Client: The target is a phage gp6-like head-tail connector protein from Campylobacter, and the sequence may be only one domain of it. Such proteins help join a phage's capsid to its tail. The binder is an 85-residue minibinder. Here are the two chains.

Target: MKLEILEGGDALFLTLDEVKSWLRVIGDEEDGLLKSLILAAEQFFENHTDRVLMPKKFRATFLNEAAILPKSPVIQISKPQNASVLWDRQTAQILGMTSGEVEFRAGYETIPQIIKIWALNKIASWYENRENVAVGTIVSKFDKSHIDVVLDQFKVRRF

Starting binder: NDEEERQFILAKALFKKDIKDYKEYIKYFKKIIKDDKSSDKEKKLSRKAIKLIKRFIRNNKNAIKLSIKLIKEARKKMKEEKKNQ

Predicted starting complex, target first:
């Protein structure tokens, strides 16, 4: 199975203003750092859950295999039209296909507020930890925080 | 609504649980500072670690306040939905 991103991937799931307000940061000097932390939180979520956070359009190419779309939550299947689809908690399989191309969108059209709360807290911890490597190493065992458990509800069920 | 309320209640509880752990880590570093066998470097790093962990506690308290606000909003939505039935 081959997967390509056709559209999306440039937008931030939290705005810089939301993050600056949370951190009480004034000015634009740290915009690059804050953008990197937002992207890191998005990557953390996607790695933890196997879900796409910000909506993207994909092309999946299947060769002699079940056409199970590898990205979720699935928003829309644009190609093929009129496909028979088996849905399982926002994942999709194209029925009657073992070879071919599927074009689809996946992600959260509205970011659940619980993900935003989790992310703001995670970003704040990373931001506060940025200036002292020795202290950061000592405190890094806090990366196993209880709040990460809220992400478990979004995890993809494995077949 | 009901699922949103449950999510925010869970988040509130987990932020509180993290604060409890952070307070235990502060106690750990305070013991290092008080121990005559600790080097000056260890004591200095321990004081810096405590300052950092106190910022984490503050951030978690702010996240709890936001969670409480969202619990109230979810309950209000459920009342409005029930009124409109």
């Amino acid at each position: 199975m081959k997967l390509e991103i056709l559209e999306g991937g440039d937008a931030l799931f939290l705005t810089l203003d939301e993050v600056k307000s949370w951190l009480r940061v004034i000015g634009d000097e740290e915009d690059g750092l804050l953008k990197s932390l937002i992207l890191a939180a998005e990557q953390f979520f996607e790695n933890h859950t196997d879900r796409v956070l910000m909506p993207k359009k994909f092309r999946a190419t299947f060769l002699n295999e079940a056409a199970i779309l590898p990205k979720s939550p699935v928003i829309q299947i644009s190609k093929p039209q009129n496909a028979s689809v088996l849905w399982d908690r926002q994942t999709a399989q194209i029925l009657g296909m073992t070879s071919g191309e599927v074009e689809f969108r996946a992600g959260y059209e509205t970011i659940p507020q619980i993900i935003k709360i989790w992310a703001l807290n995670k970003i704040a911890s990373w931001y506060e930890n940025r200036e002292n490597v020795a202290v950061g190493t000592i405190v890094s065992k806090f990366d196993k925080s209880h709040i990460d458990v809220v992400l478990d509800q979004f995890k993809v069920r494995r077949f | 609504n009901d699922e949103e309320e449950r999510q925010f209640i869970l988040a509130k509880a987990l932020f509180k649980k993290d604060i409890k752990d952070y307070k235990e880590y502060i106690k750990y570093f305070k013991k290092i500072i008080k121990d005559d066998k600790s080097s000056d470097k260890e004591k200095k790093l321990s004081r810096k670690a405590i300052k950092l962990i106190k910022r984490f506690i503050r951030n978690n308290k702010n996240a709890i306040k936001l969670s409480i606000k969202l619990i109230k909003e979810a309950r209000k939505k459920m009342k409005e939905e029930k009124k409109n039935q």

What does the site look like?

Consultant: It is mostly helical and largely greasy. Target residues Trp22, Ile114, Ile117, Val135, Ile138, Val139, Phe142, Ile147, Val149 and Val150 supply nonpolar surface, while Glu128, Glu131 and Asp143 add negative charge. Two binder helices lie against it. Everything we discuss, structures and outcomes alike, is computed; nothing has been measured in a laboratory.

Client: The starting design is our first template. Begin with K48R, on helix 2, where Lys48 packs against target Val135. Is predicted binding gained or reduced?

Consultant: Neither; it is predicted to be about unchanged, so the template stays. Arg48 still rests on Val135. Both side chains are long and positively charged, which probably explains the small effect.

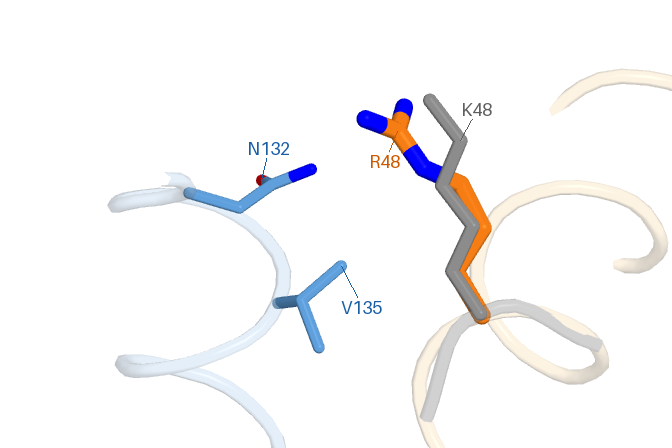
K48R, with the old side chain in gray, the new one in orange and target residues Asn132 and Val135 in blue. The close-ups each come from a single predicted structure, whose polar contacts are dashed; the text counts only contacts that most of the models share.

Client: The next step joins three helix 1 substitutions: A11P, L14A and F15L. Ala11 makes only marginal contact, Leu14 packs on His146, Ile147 and Val149, and Phe15 covers Ile117, Asn121 and Ile147. Do they hurt or help?

Consultant: They hurt, by a large predicted margin, and the template stays. Ala14 no longer reaches Val149, Leu15 keeps only Ile147, and nearby Gln7 loses its hydrogen bond to Gln153. Lost nonpolar contact is a likely factor, but the step cannot say which substitution matters most.

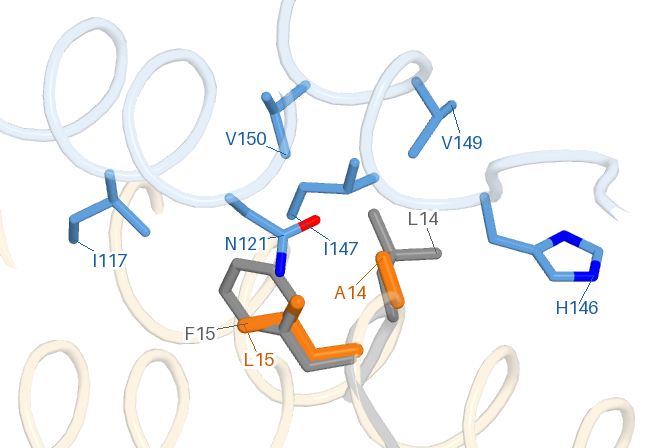
L14A and F15L beside target residues Ile117, Asn121, His146, Ile147, Val149 and Val150.

Client: Now L14Q, N59I and S67F together. Leu14 is as before, Asn59 on helix 2 touches Ala124, and Ser67 barely meets Ile117. Tell me plainly, does this help or harm?

Consultant: It harms predicted binding, so the template is kept. Ile59 and Phe67 gain nonpolar contacts, with Trp22 and Asn121 for the first and Ile114 and Ile117 for the second. Gln14, however, loses Ile147, and Phe8 lets go of Gln113 and Ile117. A polar side chain in a greasy spot may contribute, though the three changes are not separated.

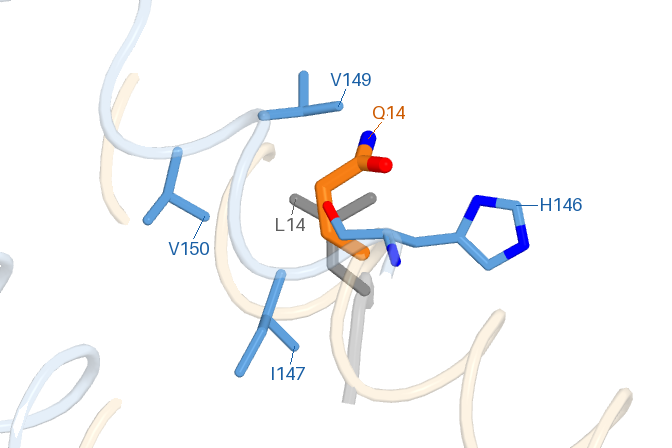
L14Q beside target residues His146, Ile147, Val149 and Val150.

Client: L52Y stands alone. Leu52, on helix 2, packs on Glu128, Asn129, Val135 and Val139. Will Tyr52 let the binder engage the target more strongly?

Consultant: No, far less strongly, according to the prediction; the template stays. Tyr52 keeps Glu128 and Val135 but loses Asn129 and Val139. The bulkier, more polar ring probably fits this spot poorly.

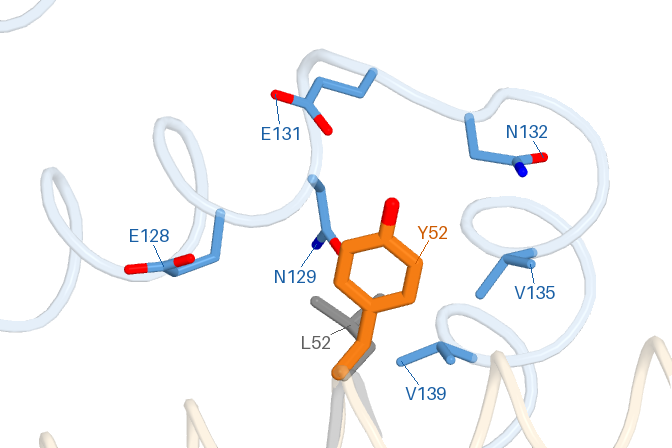
L52Y beside target residues Glu128, Asn129, Glu131, Asn132, Val135 and Val139.

Client: Next, K17M on helix 1, where Lys17 packs on His146. Gained or reduced?

Consultant: Gained, by a plain predicted margin, and K17M joins the template. Met17 still covers His146, and Tyr22 now packs on Asp143. An uncharged, flexible side chain may suit His146 better than lysine does. One blemish is that Asp18 now sits near Asp143, which has the same charge.

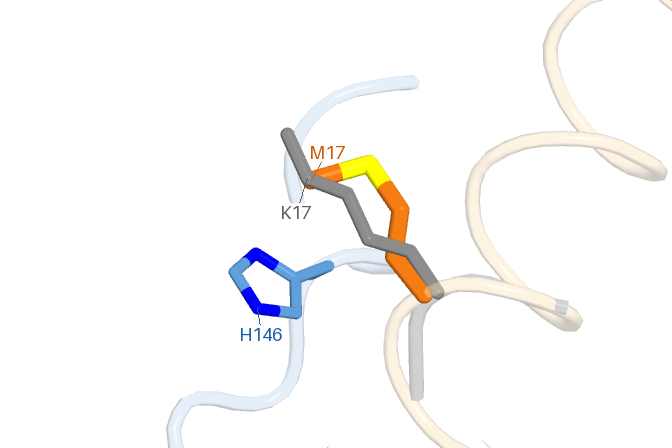
K17M beside target residue His146.

Client: On that new template, take K48A, L52M and R58M, all on helix 2. Lys48 touches Val135, Leu52 has its four contacts, and Arg58 forms a salt bridge with Glu128. Does the set hurt or help?

Consultant: It hurts; binding is predicted to be weaker, and the template holds. Ala48 still touches Val135, and Met52 trades Glu128 for Gly136. Met58 has no steady target contact, so the salt bridge is gone. That loss is a plausible cause, but not an isolated one.

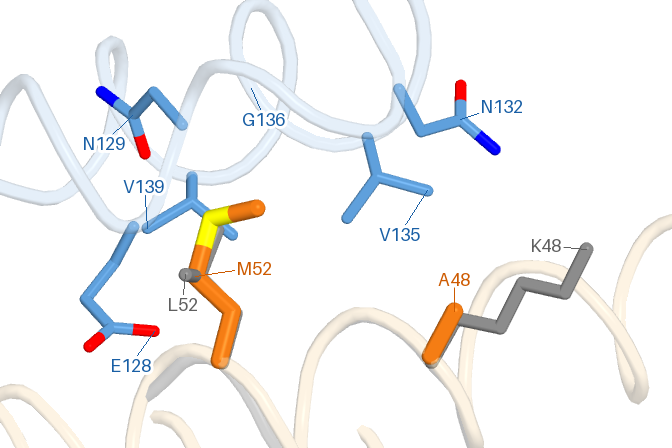
K48A and L52M beside target residues Glu128, Asn129, Asn132, Val135, Gly136 and Val139.

Client: Now L14A by itself, removing most of the side chain that packs on His146, Ile147 and Val149. Help or harm, plainly?

Consultant: Harm, and a large one in the prediction. The template is unchanged. Ala14 keeps His146 and Ile147 but loses Val149, and a new hydrogen bond between Asn60 and Asn121 does not make up for it. With only this residue altered, the likely reason is lost nonpolar bulk.

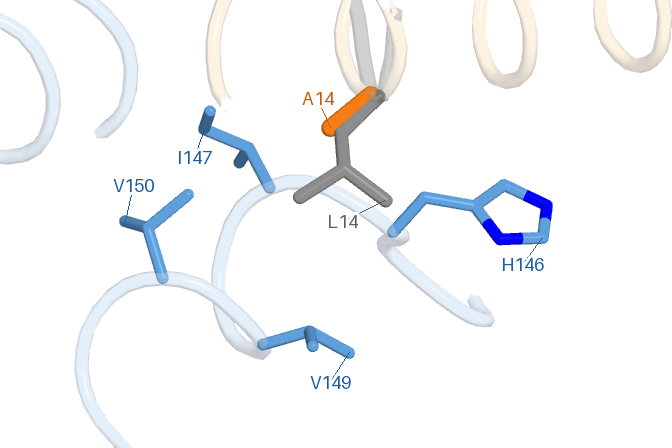
L14A beside target residues His146, Ile147, Val149 and Val150.

Client: F8Y adds a hydroxyl to a helix 1 ring that packs on Gln113, Ile114 and Ile117. Will the binder hold the target more strongly?

Consultant: About as strongly, by prediction, so the template stays. Tyr8 keeps all three contacts. The aromatic ring is retained, and the added hydroxyl seems to bring neither clear benefit nor cost.

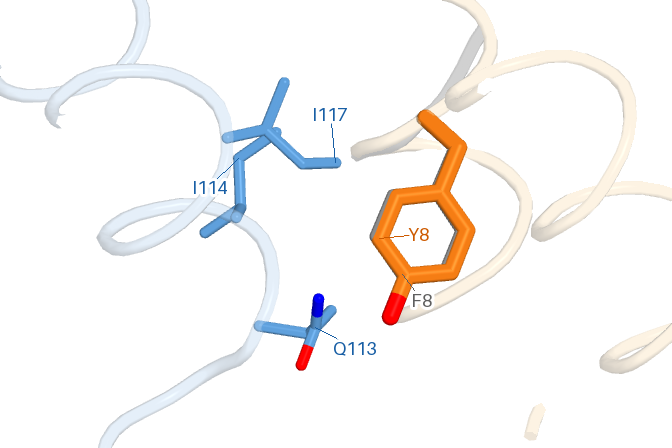
F8Y beside target residues Gln113, Ile114 and Ile117.

Client: The next step combines L14F, F15L and M17F on helix 1. Leu14 and Phe15 have the contacts already described, and Met17 covers His146. Is binding gained or reduced?

Consultant: Reduced, with a large predicted drop; the template stays. Phe14 actually adds Val150 to its contacts and Phe17 keeps His146, but Leu15 holds only Ile147. Leu10 loses Val150, and Tyr22 no longer packs on Asp143. Added bulk may be disturbing its neighbors, though no single substitution can be blamed.

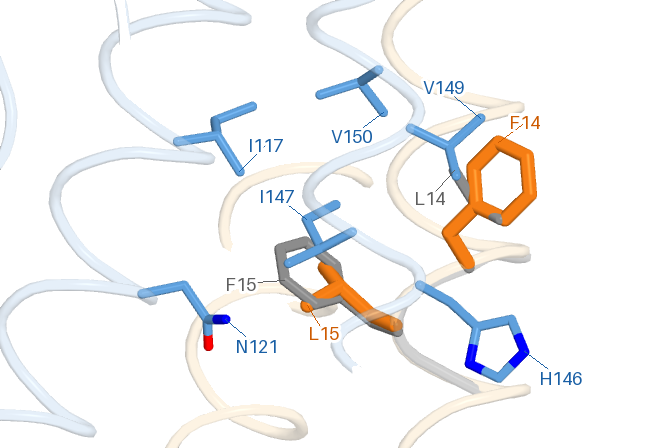
L14F and F15L beside target residues Ile117, Asn121, His146, Ile147, Val149 and Val150.

Client: L10W enlarges a helix 1 residue that packs on Val150. Does it hurt or help?

Consultant: Neither; predicted binding is about the same, and the template remains. Trp10 reaches Val149 as well as Val150, but Leu14 loses Val149 and Gln7 stops packing on Gln153. The gain and losses may roughly cancel.

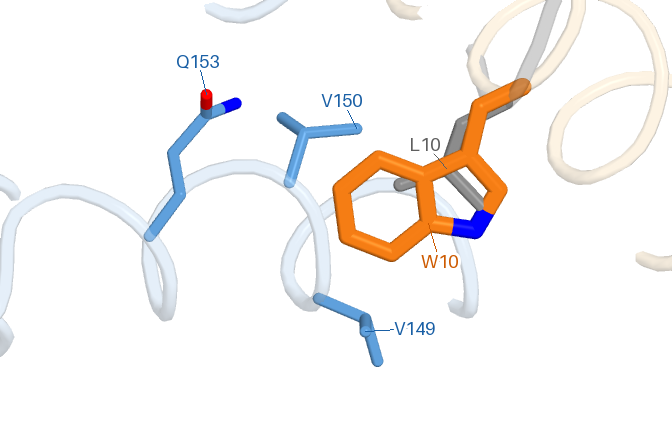
L10W beside target residues Val149, Val150 and Gln153.

Client: Then A11E, D21T and F56W. Ala11 is marginal, Asp21 hydrogen-bonds to His146, and Phe56 on helix 2 packs on Ser125 and Val139. Help or harm?

Consultant: Harm, and severe in the prediction; the template stays. The modelled complex is too uncertain to read new contacts from, so they cannot explain the result. Losing the Asp21 hydrogen bond is one possible factor among three changes.

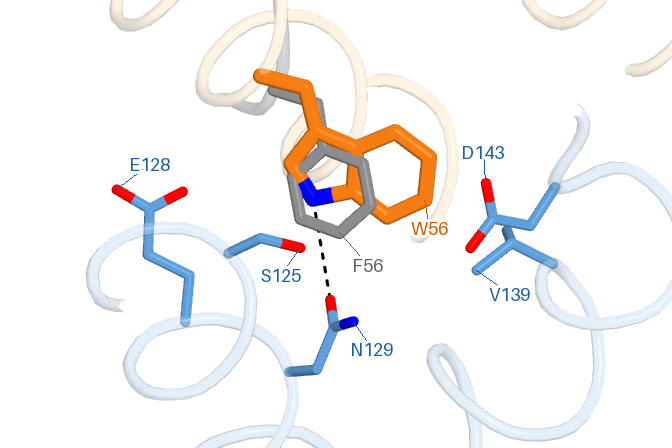
F56W beside target residues Ser125, Glu128, Asn129, Val139 and Asp143.

Client: Consider L14V, M17L and A63L. Leu14 and Met17 are familiar; Ala63, on helix 2, touches Trp22. Will this set engage the target more strongly?

Consultant: No, much less strongly, says the prediction, and the template is kept. Val14 loses Val149, Leu17 keeps His146, and Leu63 adds Asn121 to Trp22. Asp21 also loses its hydrogen bond to His146. The shorter side chain at 14 may matter, but the set leaves that open.

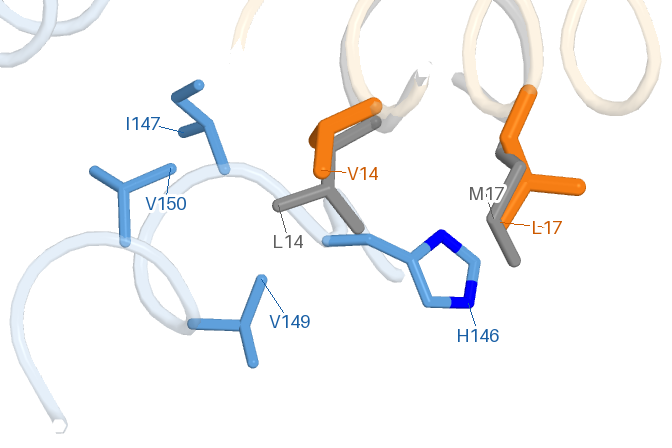
L14V and M17L beside target residues His146, Ile147, Val149 and Val150.

Client: A49M puts a longer side chain on helix 2, where Ala49 only grazes Val135 and Val139. Gained or reduced?

Consultant: Reduced, by a plain predicted margin; no change to the template. Met49 packs on Val135, Ile138 and Phe142, so it gains contacts and still ranks lower. Meanwhile, Tyr22 loses its hydrogen bond to Asp143. The extra bulk may push the fit slightly off, but the contacts do not settle it.

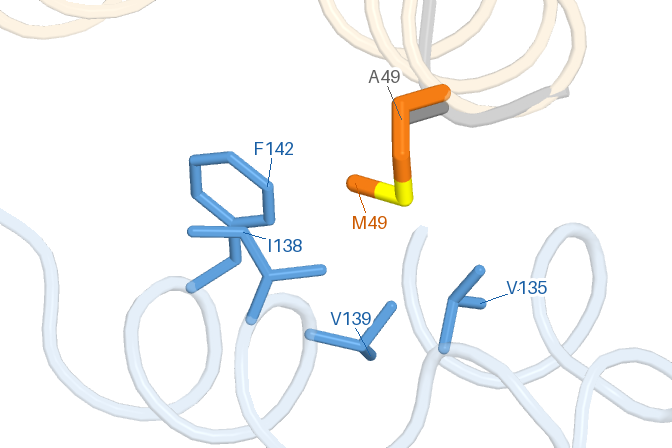
A49M beside target residues Val135, Ile138, Val139 and Phe142.

Client: Now Y25M, Y28I and N59D. Tyr25 packs on Phe142 and hydrogen-bonds to its backbone, Tyr28 also packs on Phe142, and Asn59 touches Ala124. Hurt or help?

Consultant: Hurt, with a large predicted loss, so the template stays. Met25 keeps Phe142 and adds Val139, but Ile28 has no steady target contact. Asp59 lies near Glu128, where like charges should repel. That is a reasonable suspect, not a proven one.

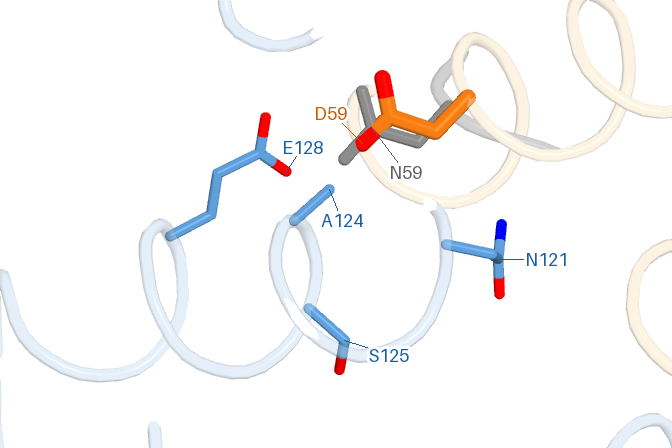
N59D beside target residues Asn121, Ala124, Ser125 and Glu128.

Client: Next come R55D, L66I and L70N, all on helix 2. Arg55 forms a salt bridge with Glu128, Leu66 packs on Trp22 and Ile117, and Leu70 packs on Ile117. Does this help or harm?

Consultant: It harms predicted binding badly, and the template stands. No reliable pose emerges, so new contacts cannot be described. Reversing the charge at 55, facing an acidic residue, is a likely contributor, alongside a polar residue replacing Leu70.

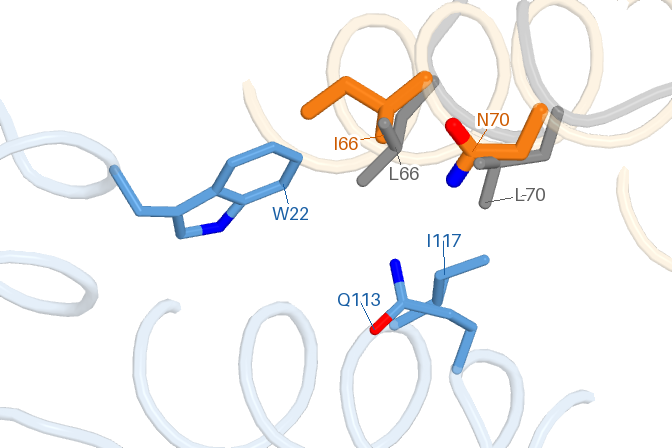
L66I and L70N, laid onto the earlier design's pose, beside target residues Trp22, Gln113 and Ile117.

Client: Take Y25N, K44R and F56H. Tyr25 has its Phe142 contacts, Lys44 touches nothing steadily, and Phe56 packs on Ser125 and Val139. Will the binder engage more strongly?

Consultant: Yes, more strongly, by a plain predicted margin, and all three enter the template. Asn25 still packs on Phe142 but loses the hydrogen bond. Arg44 remains without steady contact. His56 gives up Val139, keeps Ser125 and hydrogen-bonds to Asn129, while Arg55 adds a salt bridge with Glu131. The new polar contacts may help, but credit cannot be divided.

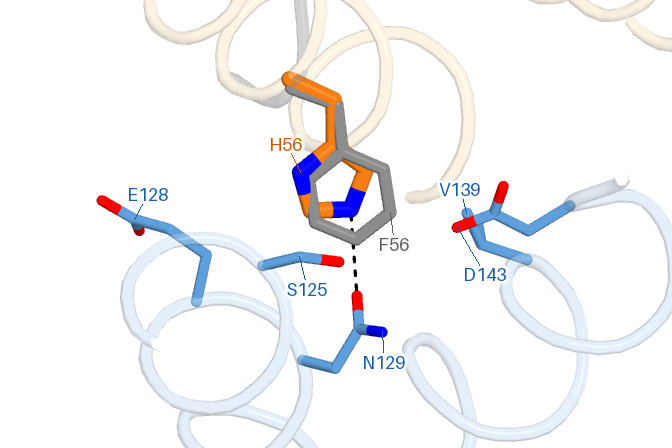
F56H beside target residues Ser125, Glu128, Asn129, Val139 and Asp143.

Client: On this updated template, K48E reverses the charge of the residue packing on Val135. Is binding gained or reduced?

Consultant: Neither; the prediction is about level, and the template stays. Glu48 still packs on Val135. As this contact is with a nonpolar residue, the sign of the charge may count for little.

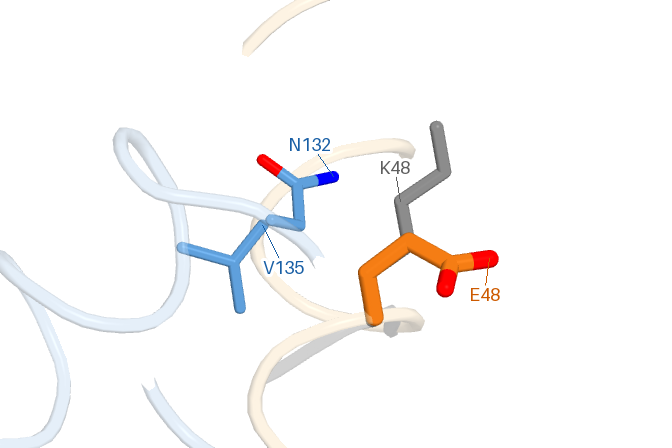
K48E beside target residues Asn132 and Val135.

Client: And F15L, K27R and K48E together? Phe15 packs on Ile117, Asn121 and Ile147, Lys27 has no steady contact, and Lys48 sits on Val135. Hurt or help?

Consultant: Neither; predicted binding is about the same, so the template is retained. Leu15 keeps only Ile147, Arg27 still touches nothing steadily, and Glu48 stays on Val135. Asn60 gains a hydrogen bond to Asn121, which may offset some of the contact lost at 15.

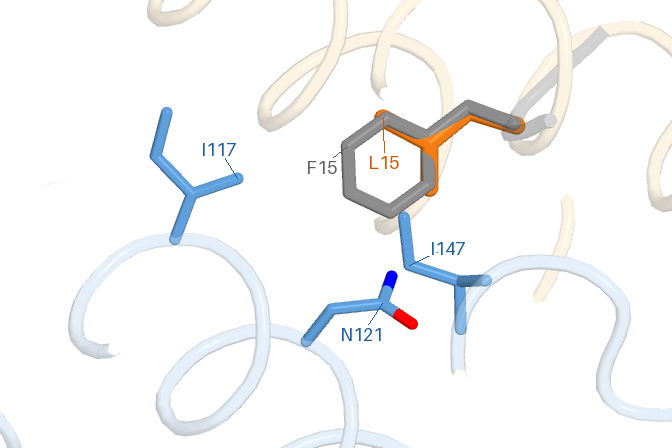
F15L beside target residues Ile117, Asn121 and Ile147.

Client: So where does the run end?

Consultant: With the template carrying K17M, Y25N, K44R and F56H. It is predicted to bind far better than the starting design, though whether it truly binds is unknown.

Final binder: NDEEERQFILAKALFKMDIKDYKENIKYFKKIIKDDKSSDKEKRLSRKAIKLIKRHIRNNKNAIKLSIKLIKEARKKMKEEKKNQ

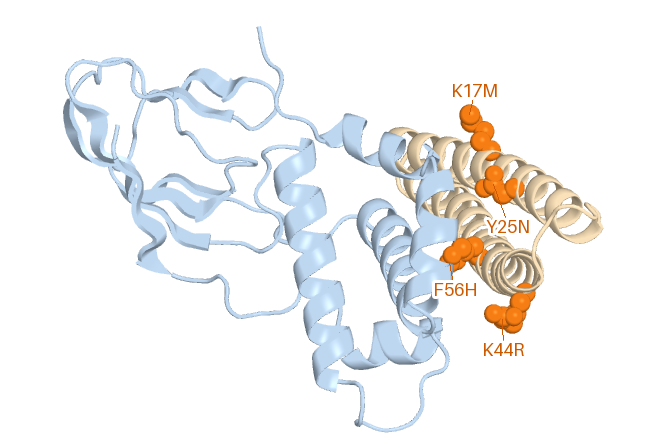
The whole final complex, with the target in pale blue, the binder in pale orange and the side chains that differ from the start as orange spheres.

Client: What, then, does this target want from a binder?

Consultant: The predictions favor a nonpolar helix 1 face with leucine at 14, set against His146, Ile147 and Val149. Alanine alone there costs a great deal, and the sets carrying glutamine, valine or phenylalanine also fall. Position 8 wants an aromatic ring, while 10 accepts leucine or tryptophan. Methionine suits 17, over His146; leucine and phenylalanine appeared there only in losing sets. Phenylalanine at 15 makes broader contact, yet leucine was tolerated in one combination, so its importance is unsettled.

On helix 2, leucine is favored at 52, where tyrosine is clearly worse, and a small residue at 49. Positive charge at 55 and 58 pairs with Glu128, so keeping both arginines looks prudent, although neither was tested alone. Position 48 is forgiving: lysine, arginine and glutamate rank alike. Histidine at 56 and asparagine at 25 came in together, so their separate value remains open.

What to avoid, on these predictions, is trimming Leu14, crowding position 49 or placing new negative charge near Glu128. More contact is not automatically better: A49M gained contacts and was still predicted to bind less well.